The Two-Helix Face of a DUF2007 Domain and the Antibody Side Chains That Meet It

The surface covered by the binder is formed by two helical stretches of the target, a DUF2007 domain-containing protein from Planococcaceae. One runs from Arg21 to Tyr29; the other runs from Lys66 to His72 and leads into Val73, the last residue shown. The surface is mixed in character: Arg21, Lys25 and Lys66 are basic, Glu28 is acidic, and Val73 is a small nonpolar patch. The binder is an antibody Fv, numbered sequentially along each chain. Every interface and every outcome below is a structure prediction model's opinion, not a laboratory measurement.

Target sequence: MLFSKHKCLIYTAFGNEKYYRVVNKLIEYGVSYETVSISRPSLNVNFARNNTTQYDIYVKEEDKHKAQQVIHV

Starting design: VH: QVQLVQSGAEVKKPGASVKVSCKASGYNFLDFTINWVRQAPGQGLEWIGWINPKNGKTKYNEKFKGRVTMTRDTSISTAYMELSRLRSDDTAVYYCATILFSGDIAEAYWGQGTLVTVSS VL: DIQMTQSPSSLSASVGDRVTITCKASQNIDDYLAWFQQKPGKAPKALIYSASKLFSGVPSRFSGSGSGTDFTLTISSLQPEDFATYYCQQKDTSPKTFGQGTKLEIK

Structure prediction before any mutation:
């Protein structure tokens, strides 16, 4: 399923909650997606580390418009 | 143009099952998810679940899990909702609905509703 | 389940009035909220999705606002055909629950 060359970034989510909200809509409407995740560690060493993972969500070029619409329904 | 046409009213006894159909026309049936909603007489709306016609995947309201089955026949562009072990409080109008996206335009369509009456 | 509470349960208004109906979610649903209009004996008609976006063919006198937990449907100048029951629905989390409805009656 991995899209190598002909993929479009349709959403960038910060944190798991936002990420799952978006991909659950893609799943509901049957849109295939690929996720690239980027972790950003906190520099505050005196408290629990506050990692906010960035999720870049890609779809096939042909699905771009459908994906952009269904994630807001 | 776009239309969702549901099967006719049904009268059932408690313990029976009912299968309501929703025939889609005027759009590509596979592209858009079908939701099912019901309304008991004099009451508000209650979501039952959805089916994705392309892959048959479903999501059910836990209230109905074990009693509801949603299916589709892609050859005749028709979705089905079957509710088993009927009770008197299942008496309601049952609706199918979809949202179509075309460019930047969103359009919602509802079936005409199917009255299911459950009485002894 | 996310509970959706509408206010008021009913109201009376005159043609030309500005009408506001509210919907409160029991937890954050971002902007995954829809509004529906229903007249007796008819299927619901969808008005608004994503809290503030109008469906095609819906008159511009209808508008929606809010995010998180507090949402508002506004009819800027009430018309005779707007007397109906209005429902909100959250579409964030299964089950996709509706509010209990708001009946808008002619004064």
């Amino acid at each position: 399923m991995l899209f190598s060359k002909h993929k479009c970034l349709i959403y960038t989510a910060f944190g798991n909650e936002k990420y799952y909200r978006v991909v659950n809509k893609l799943i509901e409407y049957g849109v295939s997606y690929e996720t690239v995740s980027i972790s950003r560690p906190s520099l505050n060493v005196n408290f629990a580390r506050n990692n906010t993972t960035q999720y870049d969500i890609y779809v096939k070029e042909e699905d771009k418009h459908k994906a952009q619409q269904v994630i807001h329904v | 143009q776009v239309q969702l046409v549901q099967s006719g009213a049904e009268v059932k006894k408690p313990g029976a099952s009912v299968k309501v159909s929703c025939k889609a026309s005027g759009y590509n049936f596979l592209d858009f998810t079908i939701n099912w909603v019901r309304q008991a007489p004099g009451q508000g709306l209650e979501w039952i679940g959805w089916i994705n016609p392309k892959n048959g995947k479903t999501k059910y309201n836990e209230k109905f899990k074990g009693r509801v089955t949603m299916t589709r026949d892609t050859s005749i562009s028709t979705a089905y909702m079957e509710l088993s072990r009927l009770r008197s409080d299942d008496t309601a109008v049952y609706y199918c609905a979809t949202i179509l996206f075309s460019g930047d335009i969103a359009e919602a369509y509802w079936g005409q509703g199917t009255l299911v009456t459950v009485s002894s | 389940d996310i509970q959706m509470t509408q206010s008021p349960s009913s109201l009376s208004a005159s043609v030309g009035d500005r009408v506001t109906i509210t919907c409160k979610a029991s937890q954050n649903i971002d902007d995954y909220l829809a509004w529906f209009q229903q007249k007796p004996g008819k299927a619901p008609k969808a008005l608004i999705y994503s809290a503030s976006k109008l469906f095609s063919g819906v008159p511009s006198r209808f508008s929606g606002s809010g995010s998180g937990t507090d949402f508002t449907l506004t009819i800027s100048s009430l018309q005779p055909e707007d007397f109906a029951t209005y429902y909100c629905q959250q579409k964030d989390t299964s089950p996709k629950t509706f509010g209990q409805g708001t009946k808008l009656e002619i004064k």

In the starting design, heavy-chain Thr33 and Asn52 hydrogen-bond to the backbone of target Glu28, while heavy-chain Phe101 lies against target Gln69, Val70 and Val73. On the light-chain side, Asp30 pairs with target Lys18 and Arg21, Asp92 with Arg21, and Lys96 with Glu28. Each mutant below is compared with the running best, which at first is this starting design.

1. The first mutant carries two light-chain edits in CDR-L1, p.Ile29Trp and p.Asp30Leu. Ile29 has only marginal contact with target Arg21, whereas Asp30 forms salt bridges with target Lys18 and Arg21. Predicted affinity is essentially unchanged, and the starting design remains the running best. Trp29 now hydrogen-bonds to Arg21 through its backbone, and Leu30 hardly reaches that residue. Neighbouring light-chain Asp31 pairs with Lys18, which may offset the charge lost at position 30.

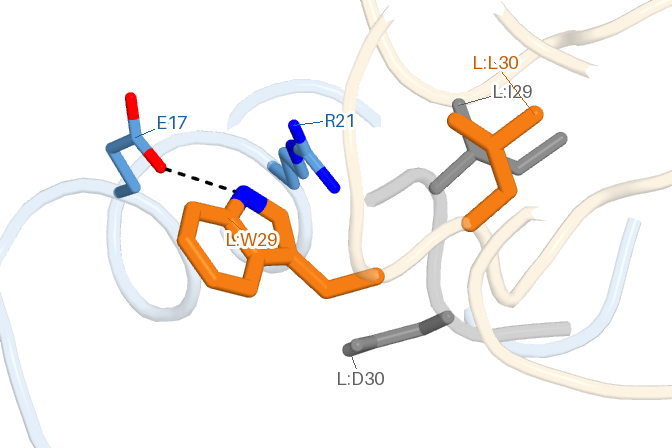
Light-chain p.Ile29Trp and p.Asp30Leu near target Glu17 and Arg21, with the old side chains in gray, the new ones in orange and the target's residues in blue. The close-ups each come from a single predicted structure, whose polar contacts are dashed; the text counts only contacts that most of the models share.

2. Next come two heavy-chain edits, p.Asn52Lys in CDR-H2 and p.Phe101Met in CDR-H3. The Asn52 side chain hydrogen-bonds to the backbone of target Glu28, and Phe101 covers target Gln69, Val70 and Val73. This mutant is much less likely to bind, by the model, and is set aside. It has no reliably placed interface, so the effects of the two edits cannot be separated. One possible factor is that Lys52 brings positive charge towards a surface that already contains Lys66.

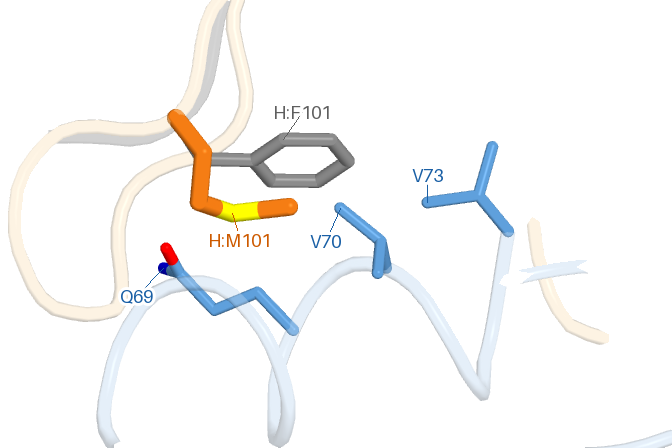
Heavy-chain p.Phe101Met, laid onto the earlier design's pose, near target Gln69, Val70 and Val73.

3. A single heavy-chain edit, p.Asn52Asp, returns to the same CDR-H2 position, where Asn52 hydrogen-bonds to the backbone of target Glu28. The edit is predicted to strengthen binding, and the mutant becomes the running best. Asp52 forms a salt bridge with target Lys66. The whole pose also shifts: heavy-chain Asp31 and Phe32 now meet target His65, while Thr33 gives up its bond to Glu28. Attraction between opposite charges is a likely reason, though the shift may contribute.

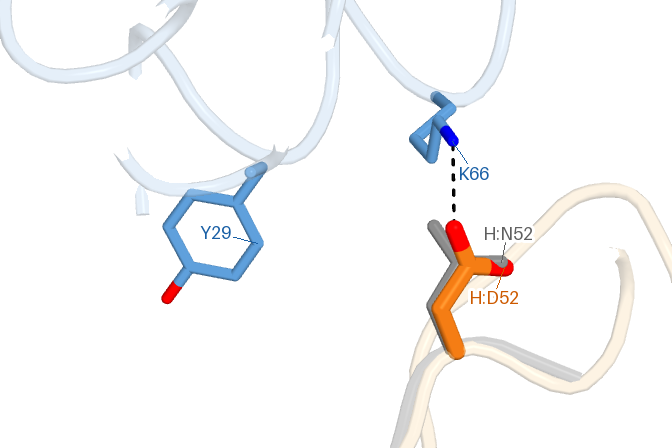
Heavy-chain p.Asn52Asp, with the old binder laid onto the new pose, near target Tyr29 and Lys66.

4. Two heavy-chain edits follow, p.Thr33Lys and p.Phe101Arg. In the shifted pose, Thr33 packs against target Tyr29 and hydrogen-bonds to Gln69 through both backbone and side chain; Phe101 covers target Gln68, Gln69 and His72. The mutant falls far behind in the prediction, so the running best stands. No dependable pose shows what the new side chains do. Both edits add positive charge near a surface that includes Lys66, which may be unfavourable, but neither can be blamed alone.

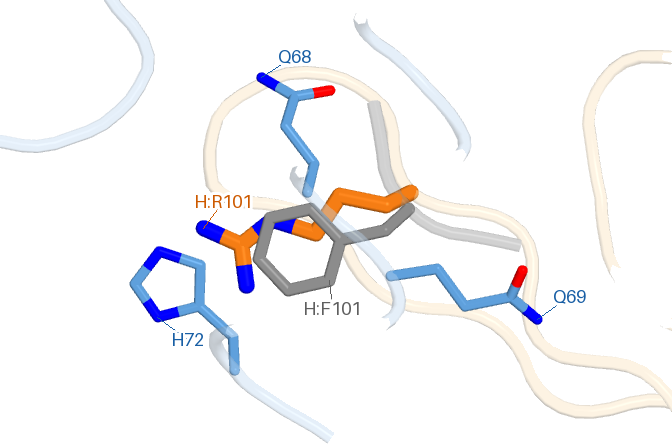
Heavy-chain p.Phe101Arg near target Gln68, Gln69 and His72.

5. Here heavy-chain p.Lys57Met in CDR-H2 is paired with heavy-chain p.Phe101His. The Lys57 side chain hydrogen-bonds to the backbone of target Glu28, and Phe101 rests on target Gln68, Gln69 and His72. The model sees no real difference in binding, and the running best is kept. Met57 exchanges its hydrogen bond for packing on Tyr29 and Gly30, while His101 still covers Gln68 and His72 but not Gln69. His101 remains aromatic, which may explain why much of that contact survives.

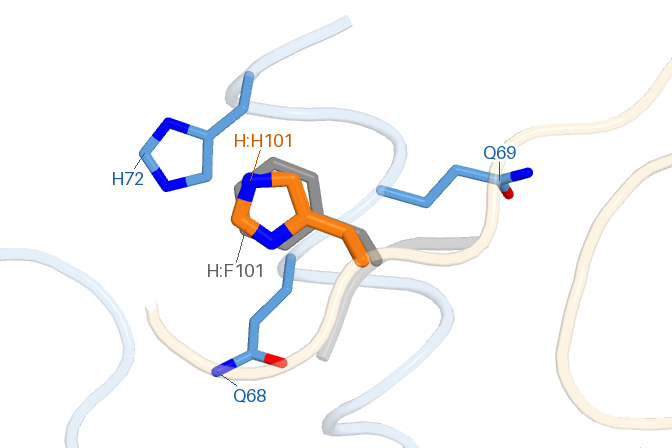
Heavy-chain p.Phe101His near target Gln68, Gln69 and His72.

6. Three edits are combined: heavy-chain p.Phe101Gly, light-chain p.Tyr32Ile and light-chain p.Lys96Trp. Phe101 covers target Gln68, Gln69 and His72; light-chain Tyr32 packs on Arg21 and Lys25; light-chain Lys96 pairs with Glu28, although it also sits near the like-charged Lys25. Predicted affinity decreases sharply, and the mutant is dropped. Its interface is not placed with confidence. Glycine has no side chain with which to replace the phenylalanine's contacts, a plausible part of the loss, but the three effects remain entangled.

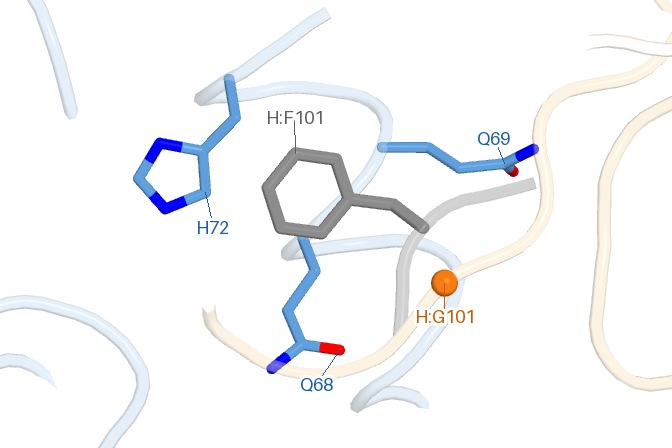
Heavy-chain p.Phe101Gly near target Gln68, Gln69 and His72.

7. Another three edits arrive together: heavy-chain p.Phe101Tyr, light-chain p.Asp30Tyr and light-chain p.Phe55Tyr. Phe101 again covers target Gln68, Gln69 and His72, light-chain Asp30 pairs with Lys18 and packs on Arg21, and light-chain Phe55 only grazes Val73. This mutant comes out ahead in the prediction and becomes the running best. Tyr101 keeps the earlier contacts and adds Val73; Tyr30 still packs on Arg21 without the Lys18 pairing; Tyr55 changes little. Light-chain Asp31 now pairs with Arg21. The broader aromatic contact at position 101 may help, but the credit is shared.

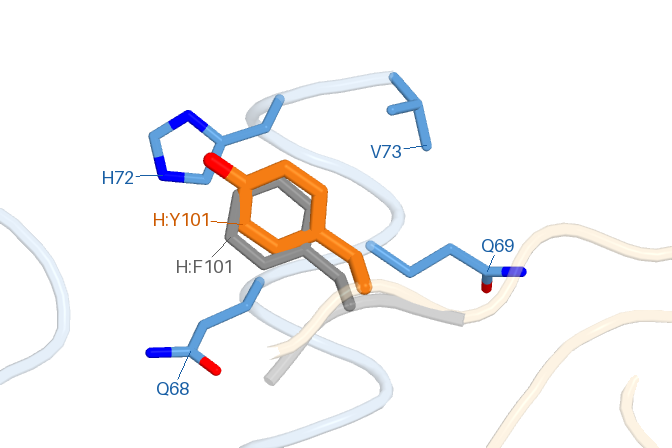
Heavy-chain p.Phe101Tyr near target Gln68, Gln69, His72 and Val73.

8. The next mutant combines heavy-chain p.Asp31Gln in CDR-H1 with light-chain p.Tyr55Ser. Asp31 hydrogen-bonds to and packs on target His65, and also makes a backbone-to-backbone bond with Lys66; Tyr55 has slight contact with Val73. Together the edits are predicted to weaken binding, and the running best is retained. Gln31 still packs on His65 but loses both hydrogen bonds, and Ser55 has no steady contact. The missing bonds at position 31 are a likely cause, though the paired edit prevents certainty.

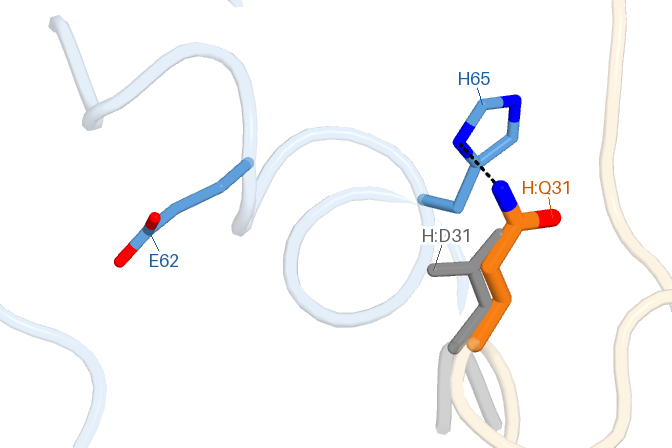
Heavy-chain p.Asp31Gln near target Glu62 and His65.

9. Heavy-chain p.Phe32Trp and p.Thr33Ala are joined by light-chain p.Tyr49Phe, in the framework. Phe32 packs on target His65 and Gln69, Thr33 packs on Tyr29 and hydrogen-bonds twice to Gln69, and Tyr49 packs on Val73. By the model, this mutant is far less likely to bind, and it is not carried forward. The pose shifts: Trp32 keeps only His65, Ala33 only its backbone bond to Gln69, and Phe49 just reaches His72. Alanine has no polar group to replace threonine's side-chain bond, one probable contributor among three edits.

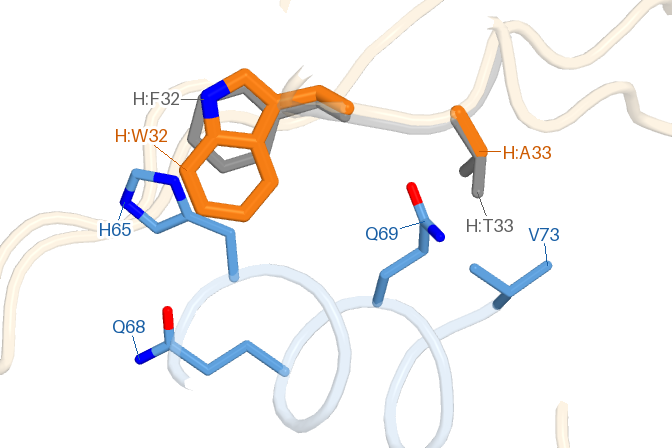
Heavy-chain p.Phe32Trp and p.Thr33Ala, with the old binder laid onto the new pose, near target His65, Gln68, Gln69 and Val73.

10. Heavy-chain p.Asp52Glu is tested alongside light-chain p.Tyr49Asn. Asp52 packs on target Lys66 and forms a salt bridge with it, while Tyr49 packs on Val73. The mutant drops well behind in the prediction, leaving the running best in place. There is no trustworthy pose to inspect. Glutamate keeps the negative charge, so loss of charge at position 52 is not the explanation; its longer side chain may fit less well, or the loss of the aromatic ring at position 49 may matter.

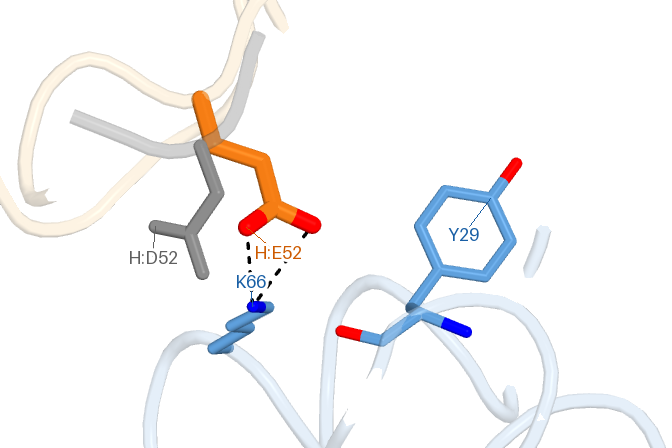
Heavy-chain p.Asp52Glu near target Tyr29 and Lys66.

11. One heavy-chain edit, p.Asp52Phe, now tests the same position alone. The residue it replaces both packs on and pairs with target Lys66. The edit is predicted to weaken binding greatly, and the running best is unchanged. Phe52 still packs on Lys66, but the salt bridge is gone. Because nothing else is altered, the result points to position 52 itself: an uncharged ring probably cannot make up for the lost charge pairing.

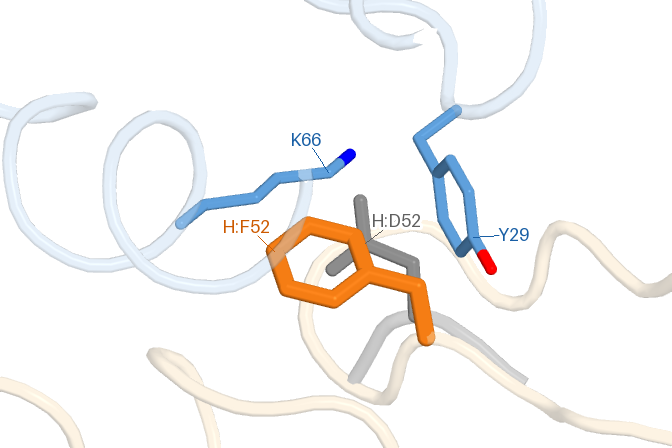
Heavy-chain p.Asp52Phe near target Tyr29 and Lys66.

12. In CDR-L1, the light-chain edit p.Asp31Trp also stands alone. Asp31 forms a salt bridge with target Arg21. Binding is predicted to be about as strong as before, so the running best is not replaced. Trp31 packs on Lys18 and Arg21, and light-chain Asp92 takes up a salt bridge with Arg21. That substitute pairing may explain why losing the charge at position 31 costs so little.

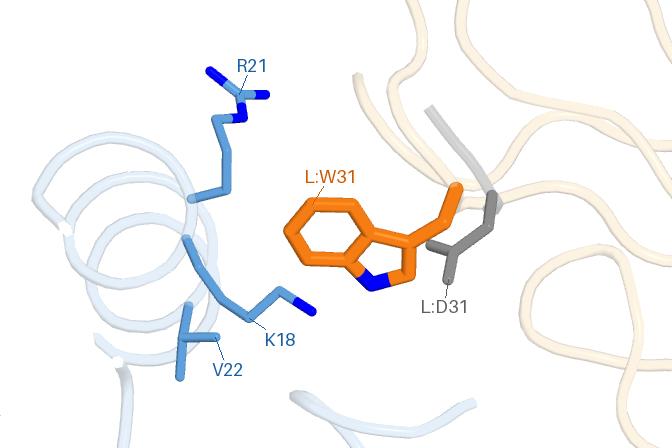
Light-chain p.Asp31Trp near target Lys18, Arg21 and Val22.

13. Heavy-chain p.Ile99Met in CDR-H3 accompanies light-chain p.Tyr49Phe. Ile99 packs on target Val73 and hydrogen-bonds to Gln69 through its backbone; Tyr49 also packs on Val73. Predicted affinity falls steeply, and the edits are discarded. Met99 keeps the backbone bond but not the Val73 packing, and Phe49 turns to His72. Heavy-chain Tyr101 loses Val73 as well, although light-chain Lys91 gains it. Poorer nonpolar cover over Val73 is a reasonable inference, with neither edit isolated.

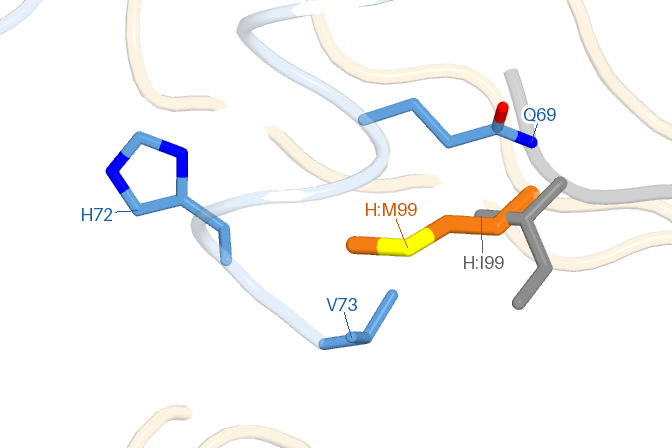
Heavy-chain p.Ile99Met near target Gln69, His72 and Val73.

14. Two heavy-chain edits are made, p.Thr33Asn and p.Gly103Asp. Thr33 packs on target Tyr29 and hydrogen-bonds to Gln69 through both backbone and side chain, whereas Gly103 has no steady contact with the target. The pair is more likely to bind, by the model, and becomes the running best. Asn33 hydrogen-bonds to and packs on Lys66, keeping its backbone bond to Gln69. Its polar side chain suits that lysine, a plausible benefit. Asp103 still touches nothing steadily, so the contacts do not reveal its share.

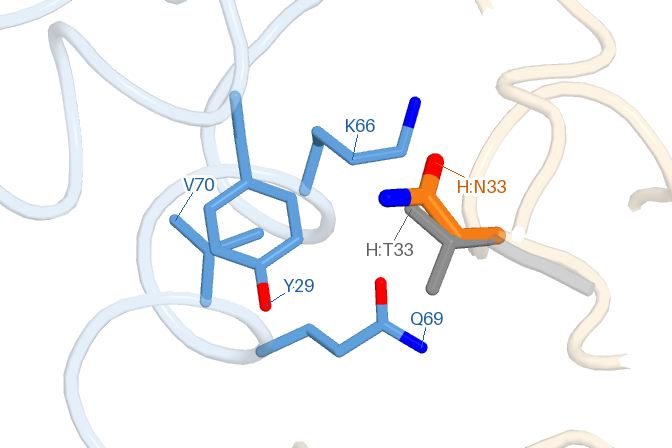
Heavy-chain p.Thr33Asn near target Tyr29, Lys66, Gln69 and Val70.

15. Heavy-chain p.Asp52Asn is combined with light-chain p.Tyr32Ser. Asp52 forms a salt bridge with target Lys66, and light-chain Tyr32 packs on Lys25. The mutant comes out behind in the prediction, and the running best stays. Asn52 hydrogen-bonds to Lys66 and to the backbone of Tyr29, while Ser32 hydrogen-bonds to Arg21. Even with these new bonds, neutral asparagine cannot form the salt bridge, a likely weakness, but the light-chain edit may also contribute.

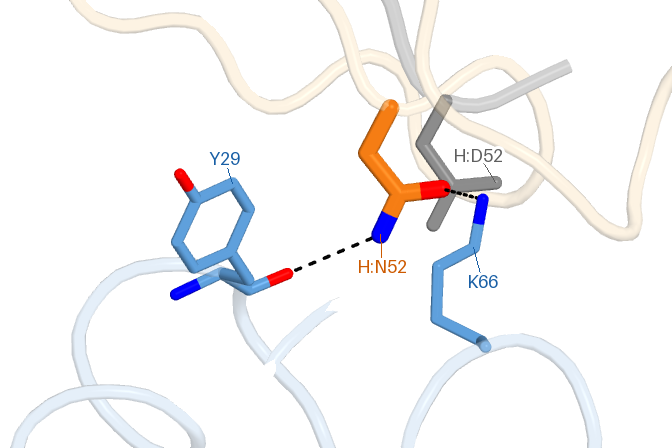
Heavy-chain p.Asp52Asn near target Tyr29 and Lys66.

The overall best is therefore the mutant with heavy-chain p.Thr33Asn and p.Gly103Asp added to the earlier p.Asn52Asp, p.Phe101Tyr, light-chain p.Asp30Tyr and light-chain p.Phe55Tyr. It is predicted to bind far better than the starting design, with a confidently modelled interface.

Final design: VH: QVQLVQSGAEVKKPGASVKVSCKASGYNFLDFNINWVRQAPGQGLEWIGWIDPKNGKTKYNEKFKGRVTMTRDTSISTAYMELSRLRSDDTAVYYCATILYSDDIAEAYWGQGTLVTVSS VL: DIQMTQSPSSLSASVGDRVTITCKASQNIYDYLAWFQQKPGKAPKALIYSASKLYSGVPSRFSGSGSGTDFTLTISSLQPEDFATYYCQQKDTSPKTFGQGTKLEIK

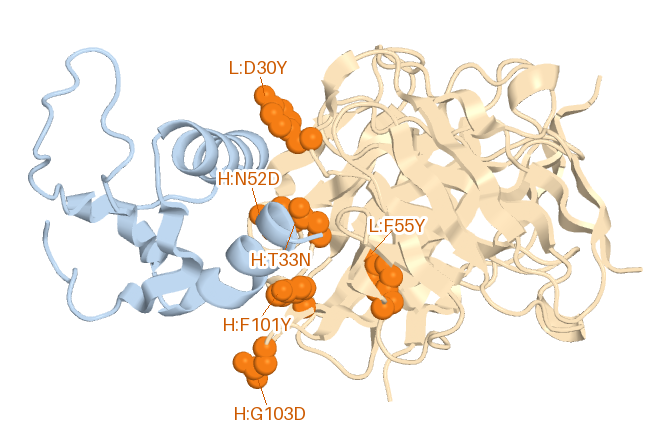
The whole final complex, with the target in pale blue, the binder in pale orange and the side chains that differ from the start as orange spheres.

What this target wants from a binder, as far as the predictions go, is clearest at Lys66. They favor aspartate at heavy-chain position 52: it improves on asparagine when tested alone, and phenylalanine alone is much worse. Glutamate and lysine fare badly there too, but only alongside other edits. Asparagine at heavy-chain 33 suits the same lysine, although its gain is shared with p.Gly103Asp, and heavy-chain Asp31 is best kept for its bonds to His65 and Lys66.

Around Gln68, His72 and Val73, the predictions favor an aromatic side chain at heavy-chain 101. Tyrosine belongs to an improved combination and histidine to a neutral one, while methionine, arginine and glycine appear only in poor ones. Heavy-chain Ile99 and light-chain Tyr49 also cover Val73, and every combination that alters either is much worse.

The light chain answers the target's charges. Tyrosine at position 30 packs on Arg21, position 31 tolerates either aspartate or tryptophan, and Lys96 is worth keeping opposite Glu28, though its replacement is never tested alone. What to avoid, on this evidence, is giving up the negative charge at heavy-chain 52, adding positive charge beside Lys66, or thinning the cover over Val73.